The starting design is a nanobody, a single antibody domain with three binding loops (CDR1, CDR2 and CDR3), and the prediction finds no settled way for it to sit on its target, a bacterial protein of the carboxymuconolactone decarboxylase family. All structures and outcomes here are computed, and none has been checked by experiment.

The target sequence: MECRPDLLAANWAKTKATLFAGRLPLTTKVLMGVVVSAVRGSTGTLAPFLRLLISRADVGRPVLAAVMENRLDDPALSPVEGAVLTFARAAAADLRPSKEGLRAAGLDDEEIFEVVATVDLATSLGAFTDGLGIEPELSSP

The starting nanobody: QVQLQESGGGLVQPGGSLRLSCAASGSISDMYLVGWYRQPPGKQREWVATILSNGITNYADSVKGRFAISRDNAKNTVYLQMNDLKPEDTAVYYCNAFSWDGESWGQGTQVTVSS

Here is the predicted structure of the unmutated complex.
């Protein structure tokens, strides 16, 4: 993909800032990516998010099962995980969810900004990669 | 550790049909994402179709309306029905699956569409 290296660099910069920096755990944000991709049918991003998730040693089978089976109220999820993923699911479905559930789970404004940014990243990356018929590289070298 | 075996490839004329099979060594009900990829001659591997454990399917634009992915849990097999085949569909086709044990790839099956 050499037509617009500037656009590819910008997409990677956004990916790095969103997933690999900030206050929310990487695992939580990658789980949001899985949820958004699944809800929107974003075929170019679901497998890459799953690859990134599976490479993490600390994701337990009960958490992954709950997410993949769409049980976001499952007790295997922490209150923060449950709130964040419920928000991401609703946002991906264009339901315009309130941020009050995130605040009730204890997230502050910076963390809520990261939640919204992560949903935005997964949505836009899915549209971009689906439009090109490619899969993004989400793993860091 | 899940092992995947593709079959059903071959030589077919344009407009023809083939059905690829991906047989798994473990239960496919434990595979939450199964997909087909292809590598055309001299090109990078590209995604073709995906089926989730809940039955949702997705397709690359180049194959929408012509290809159909399906699963048969009783036979531990995922299928790719390929209709209205074109020369540009010529590739080695690979099965890919995500399970609780990680990501697995098959060895591939050749599909050649030629008059």
């Amino acid at each position: 993909m050499e037509c617009r290296p500037d656009l590819l660099a910008a997409n990677w910069a956004k990916t790095k800032a969103t997933l690999f920096a900030g206050r929310l755990p990487l695992t939580t944000k990658v789980l949001m990516g899985v949820v958004v991709s699944a809800v929107r049918g974003s075929t170019g991003t679901l497998a890459p998010f799953l690859r990134l998730l599976i490479s993490r040693a600390d994701v337990g089978r009960p958490v992954l099962a709950a997410v993949m089976e769409n049980r976001l109220d499952d007790p295997a999820l922490s209150p923060v995980e449950g709130a964040v993923l419920t928000f991401a699911r609703a946002a991906a479905a264009d339901l315009r969810p309130s941020k009050e559930g995130l605040r009730a789970a204890g997230l502050d404004d910076e963390e809520i900004f990261e939640v919204v940014a992560t949903v935005d990243l997964a949505t836009s990356l899915g549209a971009f990669t689906d439009g090109l018929g490619i899969e993004p590289e989400l793993s860091s070298p | 550790q899940v092992q995947l075996q593709e079959s059903g490839g071959g030589l077919v004329q344009p407009g023809g049909s083939l059905r690829l099979s991906c047989a798994a060594s473990g239960s496919i009900s434990d595979m939450y994402l199964v997909g087909w990829y292809r590598q055309p001659p001299g090109k990078q591997r590209e995604w073709v179709a995906t089926i989730l454990s809940n039955g949702i399917t997705n397709y690359a634009d180049s194959v929408k309306g012509r290809f159909a992915i399906s699963r048969d849990n009783a036979k531990n097999t995922v299928y790719l029905q390929m209709n209205d085949l074109k020369p540009e569909d010529t590739a080695v086709y690979y099965c890919n699956a995500f399970s609780w044990d990680g990501e697995s790839w098959g060895q591939g099956t050749q599909v050649t569409v030629s008059s």

Residues are numbered sequentially along each chain, with no antibody numbering scheme. Each round makes one edit to the template, meaning the best design so far, and is judged against it.

Round 1 makes Tyr32Lys in CDR1, and the predicted gain is large. The nanobody now has a credible pose, in which Lys32 packs against the target's Met68 and hydrogen bonds to its backbone. Lysine can plausibly do both because it carries a charged amine on a flexible hydrocarbon stem, though without a reliable earlier pose the cause of the gain is uncertain. The edit enters the template.

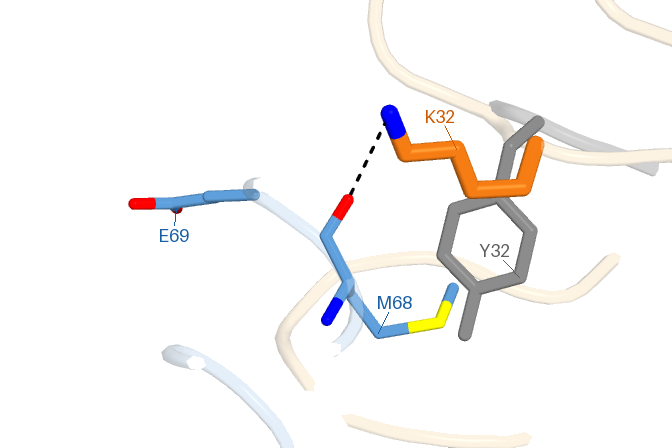
Tyr32Lys beside the target's Met68 and Glu69, with the old binder laid onto the new pose, the old side chain in gray, the new one in orange and target residues in blue. Only one of the repeated predictions is pictured each time, with dashes for its possible hydrogen bonds; the discussion ignores those that don't recur across predictions.

Round 2 tries Phe98Glu in CDR3, which ranks far worse. The template's phenylalanine packs against Ala47, Leu50, Arg51 and Ile54 on a target helix, whereas the variant has no dependable pose. Glutamate might seem a partner for Arg51, but the patch is mostly nonpolar, and trading a ring for a charge there is probably costly. Phe98 stays.

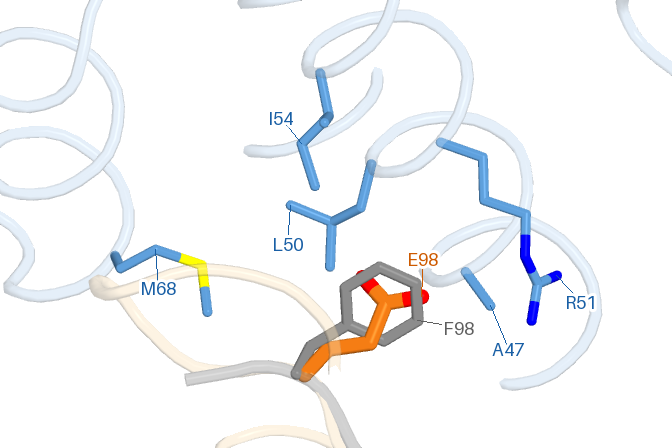
Phe98Glu laid onto the template's pose, with the target's Ala47, Leu50, Arg51, Ile54 and Met68.

In round 3, Gly102Pro in CDR3 brings a large predicted loss and is dropped. Gly102 only grazes the target's Ile54 and Leu64, yet with proline the model cannot place the nanobody with confidence. The loop may need the backbone freedom of glycine, or the space it leaves.

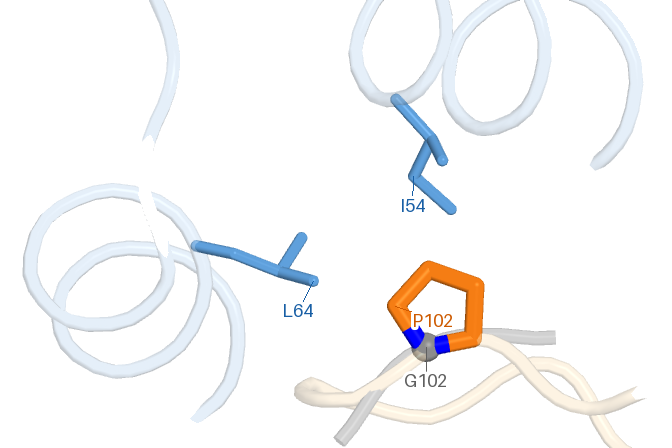
Gly102Pro laid onto the template's pose, near the target's Ile54 and Leu64.

Ser99Val, the CDR3 edit of round 4, ranks worse. Serine brushes the target's Met68 and valine brushes Leu64 instead, while the binder's Asp101 gains packing against the target's Arg61. These contacts do not explain the loss, although a branched side chain may sit less easily in the loop. Serine is retained.

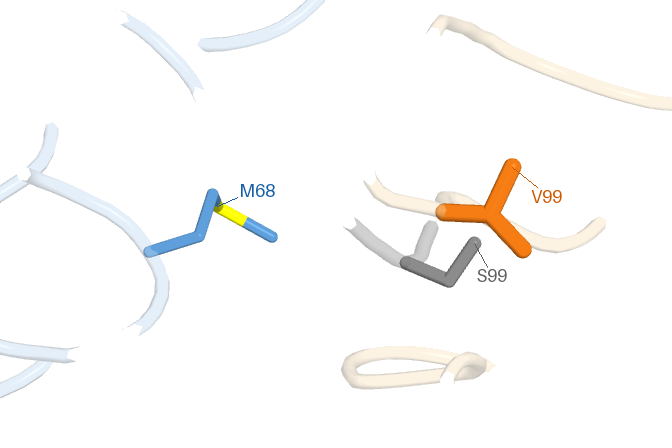
Ser99Val next to the target's Met68.

Round 5 moves to CDR2 with Ile56Gln, and the result is a large predicted loss. Isoleucine lies lightly against Gly41 and Thr43 in a target loop, and glutamine keeps only the touch on Gly41. Elsewhere, the binder's Leu52 stops packing on Gly41 and its Asn96 loses a hydrogen bond to the target's Arg51. The longer, polar side chain seems to disturb how the whole nanobody sits, and the template is unchanged.

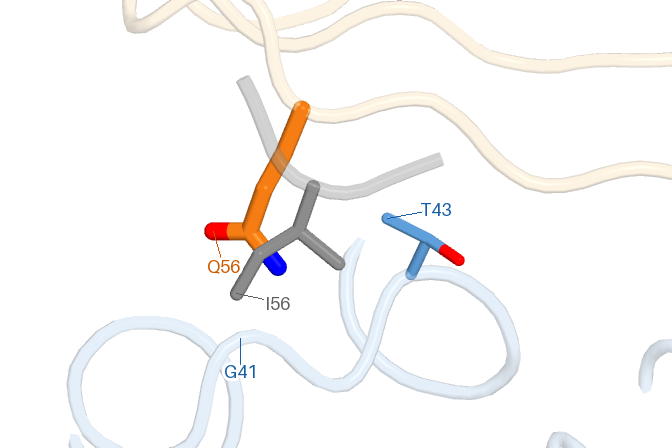
Ile56Gln with the target's Gly41 and Thr43.

With Leu33Phe in CDR1, round 6 ranks far worse. Leucine packs on the target's Leu46 and Ala47, and phenylalanine leaves the complex without a reliable arrangement. Both side chains are hydrophobic, so the likely problem is a larger, rigid ring in a space that fits leucine. The edit is discarded.

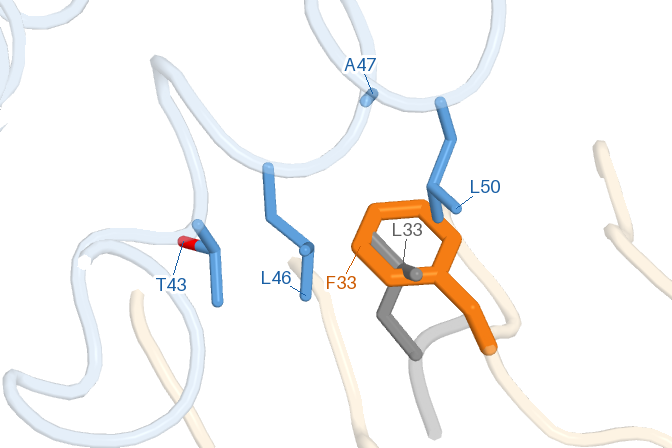
Leu33Phe among the target's Thr43, Leu46, Ala47 and Leu50.

Round 7 tests Phe98Asp, for a large predicted loss. The ring's packing on the target's Ala47, Leu50, Arg51 and Ile54 again gives way to an uncertain pose. The shorter acid does no more to hold the interface than glutamate, which suggests that this patch needs nonpolar cover. The template keeps its phenylalanine.

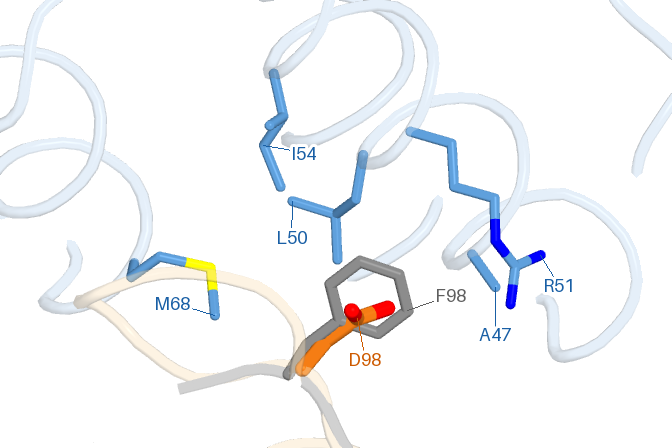
Phe98Asp laid onto the template's pose, facing the target's Ala47, Leu50, Arg51, Ile54 and Met68.

In round 8, Asp101Tyr in CDR3 ranks far worse. Aspartate has only a faint contact with the target's Arg61, and tyrosine packs against it, but the hydrogen bond from the binder's Asn96 to the target's Arg51 disappears. The added packing probably cannot repay the loss of that bond and of a negative charge beside an arginine. Asp101 remains.

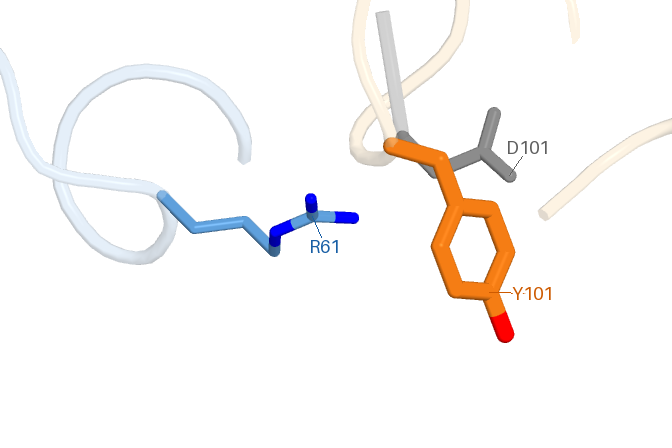
Asp101Tyr beside the target's Arg61.

Round 9 makes Phe98Tyr, which gives a large predicted loss and is set aside. The edit adds just a hydroxyl to the ring that rests on the target's Ala47, Leu50, Arg51 and Ile54, yet no convincing pose survives. Aromatic character alone is therefore not enough. All the replacements tried here bring polar oxygen into the site, which appears to be both snug and greasy.

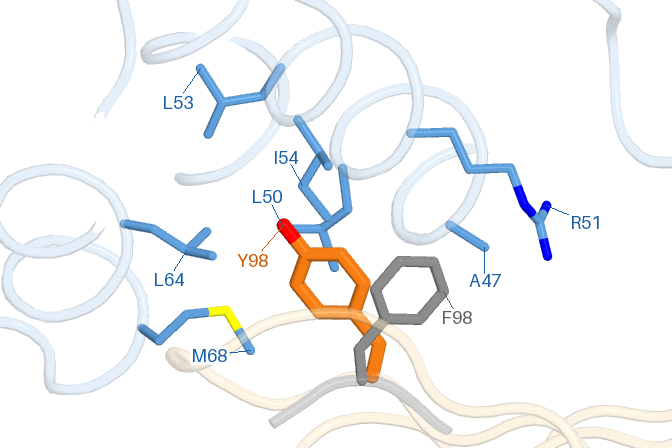
Phe98Tyr laid onto the template's pose, with target residues including Ala47, Leu50, Arg51 and Ile54.

Trp100Ala in CDR3 is the edit for round 10, and it ranks better. Tryptophan skims the target's Arg61, Leu64, Ala65 and Glu69 without packing firmly on any of them, while alanine packs directly on Ala65. Removing a bulky, poorly seated ring may let the loop settle closer to this helix. The template now carries Lys32 and Ala100.

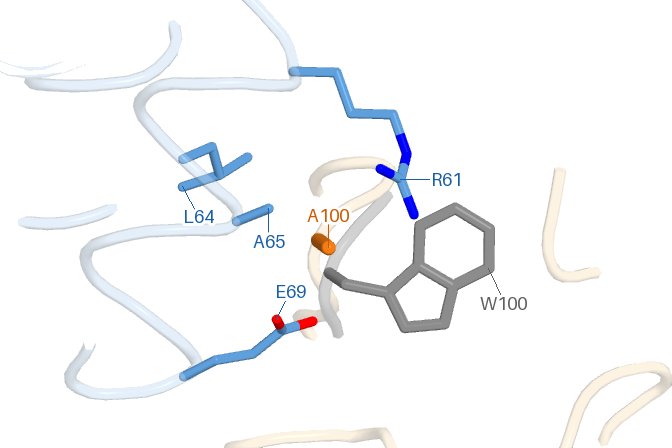
Trp100Ala with the target's Arg61, Leu64, Ala65 and Glu69.

Round 11 restores the original CDR1 residue with Lys32Tyr, and the predicted loss is large. Lysine packs on the target's Met68 in this template, and tyrosine packs on both Met68 and Leu64. The binder's Leu33 also reaches the target's Leu50, and its Asn58 hydrogen bonds to the backbone of Gly41, but its Leu52 comes away from Gly41 and Thr43. The ring seems to shift the nanobody into a fit whose new contacts do not make up for the old ones. Lys32 is kept.

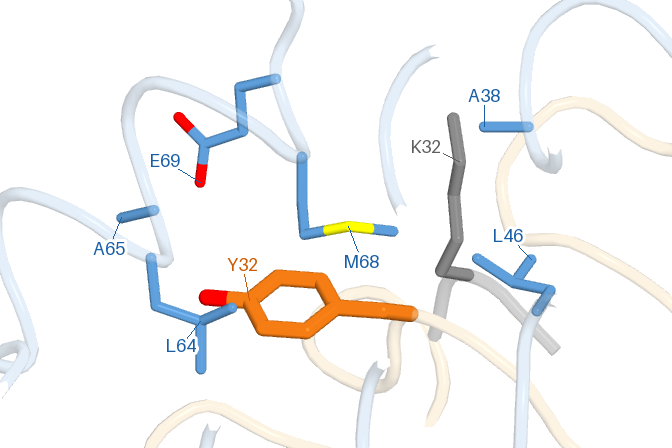
Lys32Tyr with nearby target residues, including Leu46, Leu64, Ala65 and Met68.

In round 12, Tyr59Ser in CDR2 yields a predicted gain. Tyrosine and serine each make only a glancing contact with the target's Gly133, so the contacts offer no explanation. An indirect effect on how CDR2 is held is possible. Ser59 joins Lys32 and Ala100 in the template.

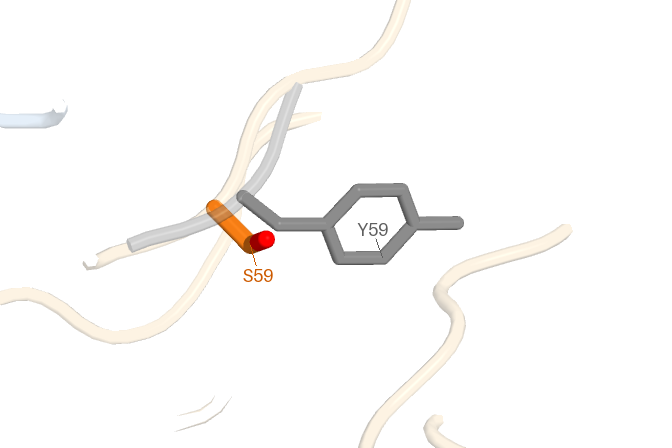
Tyr59Ser, with no target residue close enough to be drawn.

Round 13 tries Ile56Arg, which ranks far worse. In place of isoleucine's light touch on the target's Gly41 and Thr43, arginine packs on Gly41 and hydrogen bonds to the backbones of Arg40 and Gly41. Those additions look favorable, so the contacts alone do not account for the result. Taken with the glutamine variant, it suggests that this position prefers a compact nonpolar side chain to a long polar one. Ile56 stays.

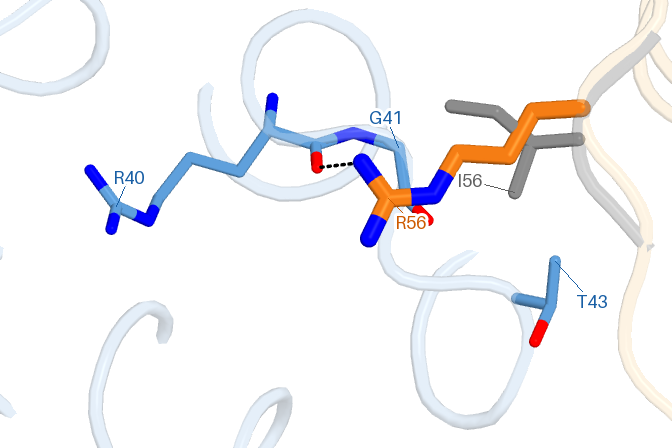
Ile56Arg against the target's Arg40, Gly41 and Thr43.

Round 14 makes Lys32Tyr on the template that now includes Ser59, and the ranking is essentially unchanged. Where lysine packs on the target's Met68, tyrosine covers Leu46 and Leu50 as well. The binder's Leu33 gains packing on Thr43 and Leu50, and its Thr50 gains a hydrogen bond to Thr43. Against that, its Leu52 leaves Gly41 and Thr43, and its Asn58 loses a hydrogen bond to the backbone of the target's Asp130.

These exchanges appear to balance, and the template keeps lysine. The same edit is costly in round 11, before Ser59 is present, so the predicted advantage of Lys32 depends on the rest of the design.

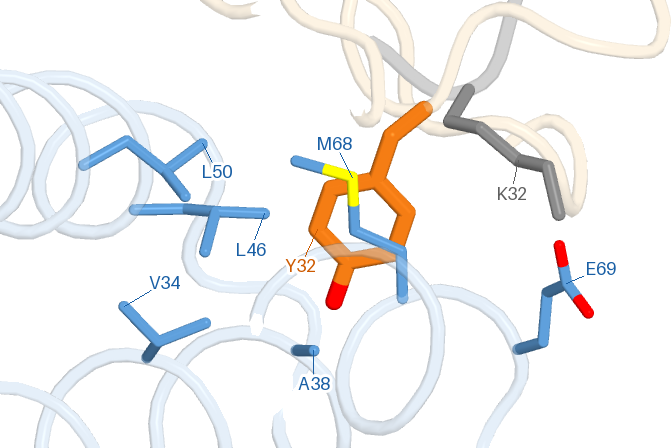
Lys32Tyr in the Ser59 template, with target residues including Leu46, Leu50 and Met68.

Ser53Arg in CDR2 gives round 15 a predicted loss. Serine has no lasting contact with the target, whereas arginine reaches the backbone of Met68 and forms a hydrogen bond. The new bond does not explain the outcome. One possibility is the cost of ordering a long, charged side chain close to the binder's own Lys32, which also lies against Met68. The edit is not adopted.

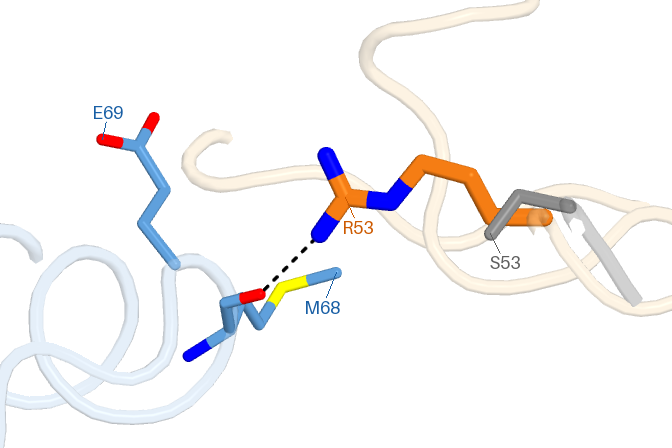
Ser53Arg near the target's Met68 and Glu69.

In round 16, Ser99Thr ranks worse. Both residues lightly touch the target's Leu64 and Met68, so nothing in the contacts separates them. Threonine keeps the hydroxyl but branches next to the backbone as valine does, which points to shape as the likelier reason for both losses. Ser99 is left in place.

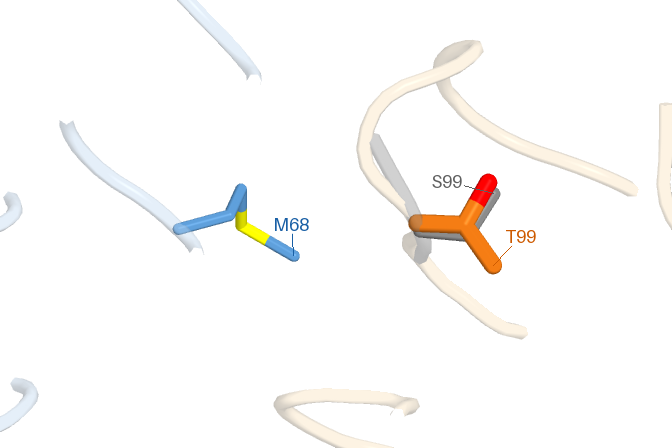
Ser99Thr next to the target's Met68.

Round 17 shortens a CDR2 side chain with Leu52Val, at a large predicted loss. Leucine packs on the target's Gly41 and Thr43, while valine reaches only Thr43, and the hydrogen bond between the binder's Asn96 and the target's Arg51 is lost too. Leucine's extra length seems to help seat the nanobody against this loop, and the template retains it.

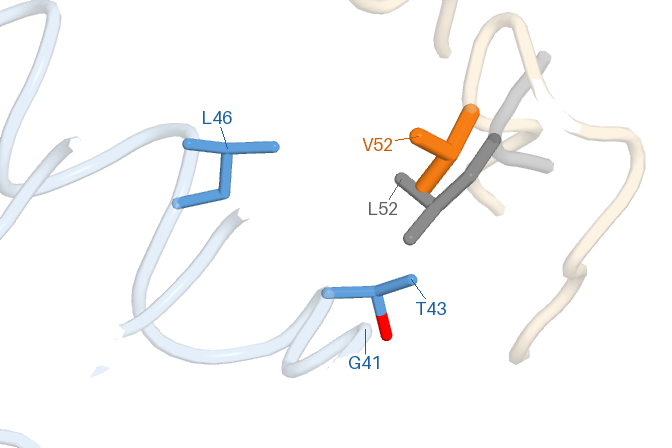
Leu52Val with the target's Gly41, Thr43 and Leu46.

Gly102Trp, in round 18, ranks far worse and is not kept. Glycine's slight contact with the target's Ile54 and Leu64 might look like an opening for more hydrophobic packing, but the tryptophan variant has no trustworthy pose. As with proline, the position probably lacks room for the side chain or needs a backbone shape that glycine adopts most easily.

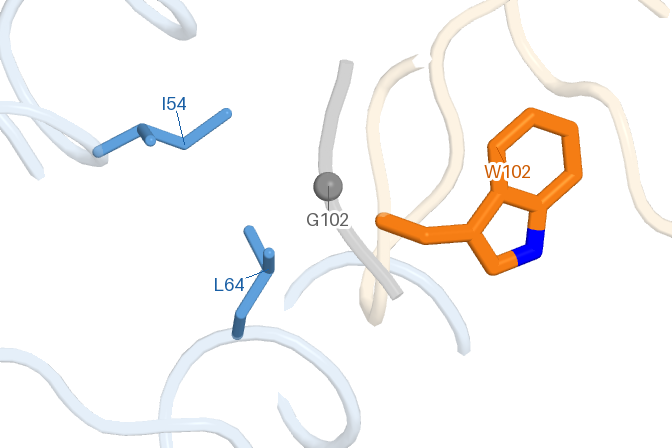
Gly102Trp laid onto the template's pose, near the target's Ile54 and Leu64.

The best design overall carries Tyr32Lys, Tyr59Ser and Trp100Ala. It ranks far better than the start, and its interface is predicted with confidence.

Its sequence: QVQLQESGGGLVQPGGSLRLSCAASGSISDMKLVGWYRQPPGKQREWVATILSNGITNSADSVKGRFAISRDNAKNTVYLQMNDLKPEDTAVYYCNAFSADGESWGQGTQVTVSS

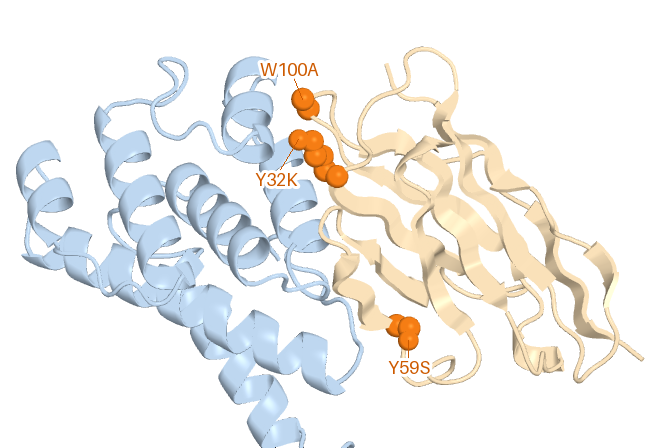
The whole final complex, with the target in pale blue, the binder in pale orange and the side chains that differ from the start as orange spheres.

The predictions favor a binder that covers the target's helical patch from Leu46 to Ile54 with closely fitting nonpolar side chains. Phe98 lies on Ala47, Leu50, Arg51 and Ile54, and Leu33 lies on Leu46 and Ala47. An acid or even an added hydroxyl at binder position 98 undoes the modelled pose, as does phenylalanine at 33.

The target's arginines take polar and acidic partners. Arg51 hydrogen bonds with the binder's Tyr37 and Asn96 and forms a salt bridge with Glu103, while Arg61 forms a salt bridge with Asp101. Of these binder residues only Asp101 is tested directly, but the Asn96 bond vanishes in several of the large predicted losses and looks worth protecting.

At the target's Gly41 and Thr43 loop, the predictions favor the reach of Leu52 and the compact, nonpolar Ile56. The binder's Thr50 and Asn58 also contact Thr43, and Asn58 bonds to the backbone of Asp130. In the framework, Trp47 packs along the target's Gly133, Ile134 and Glu135, and Tyr37 packs on and hydrogen bonds to Glu135. These supporting contacts are modelled but not probed by any edit.

Toward the target's Leu64, Ala65 and Met68, CDR3 is predicted to do best with small residues: serine at 99, alanine at 100 and glycine at 102. Lysine at binder position 32 suits Met68, although tyrosine matches it once Ser59, itself an unexplained gain, is present. The things to avoid are branching at binder position 99, bulk at 100 to 102, proline at 102, long polar side chains at 53 and 56, and a shorter side chain at 52. An extra hydrogen bond or a wider patch of packing is not enough to predict tighter binding to this target, since several variants gain one and still rank worse.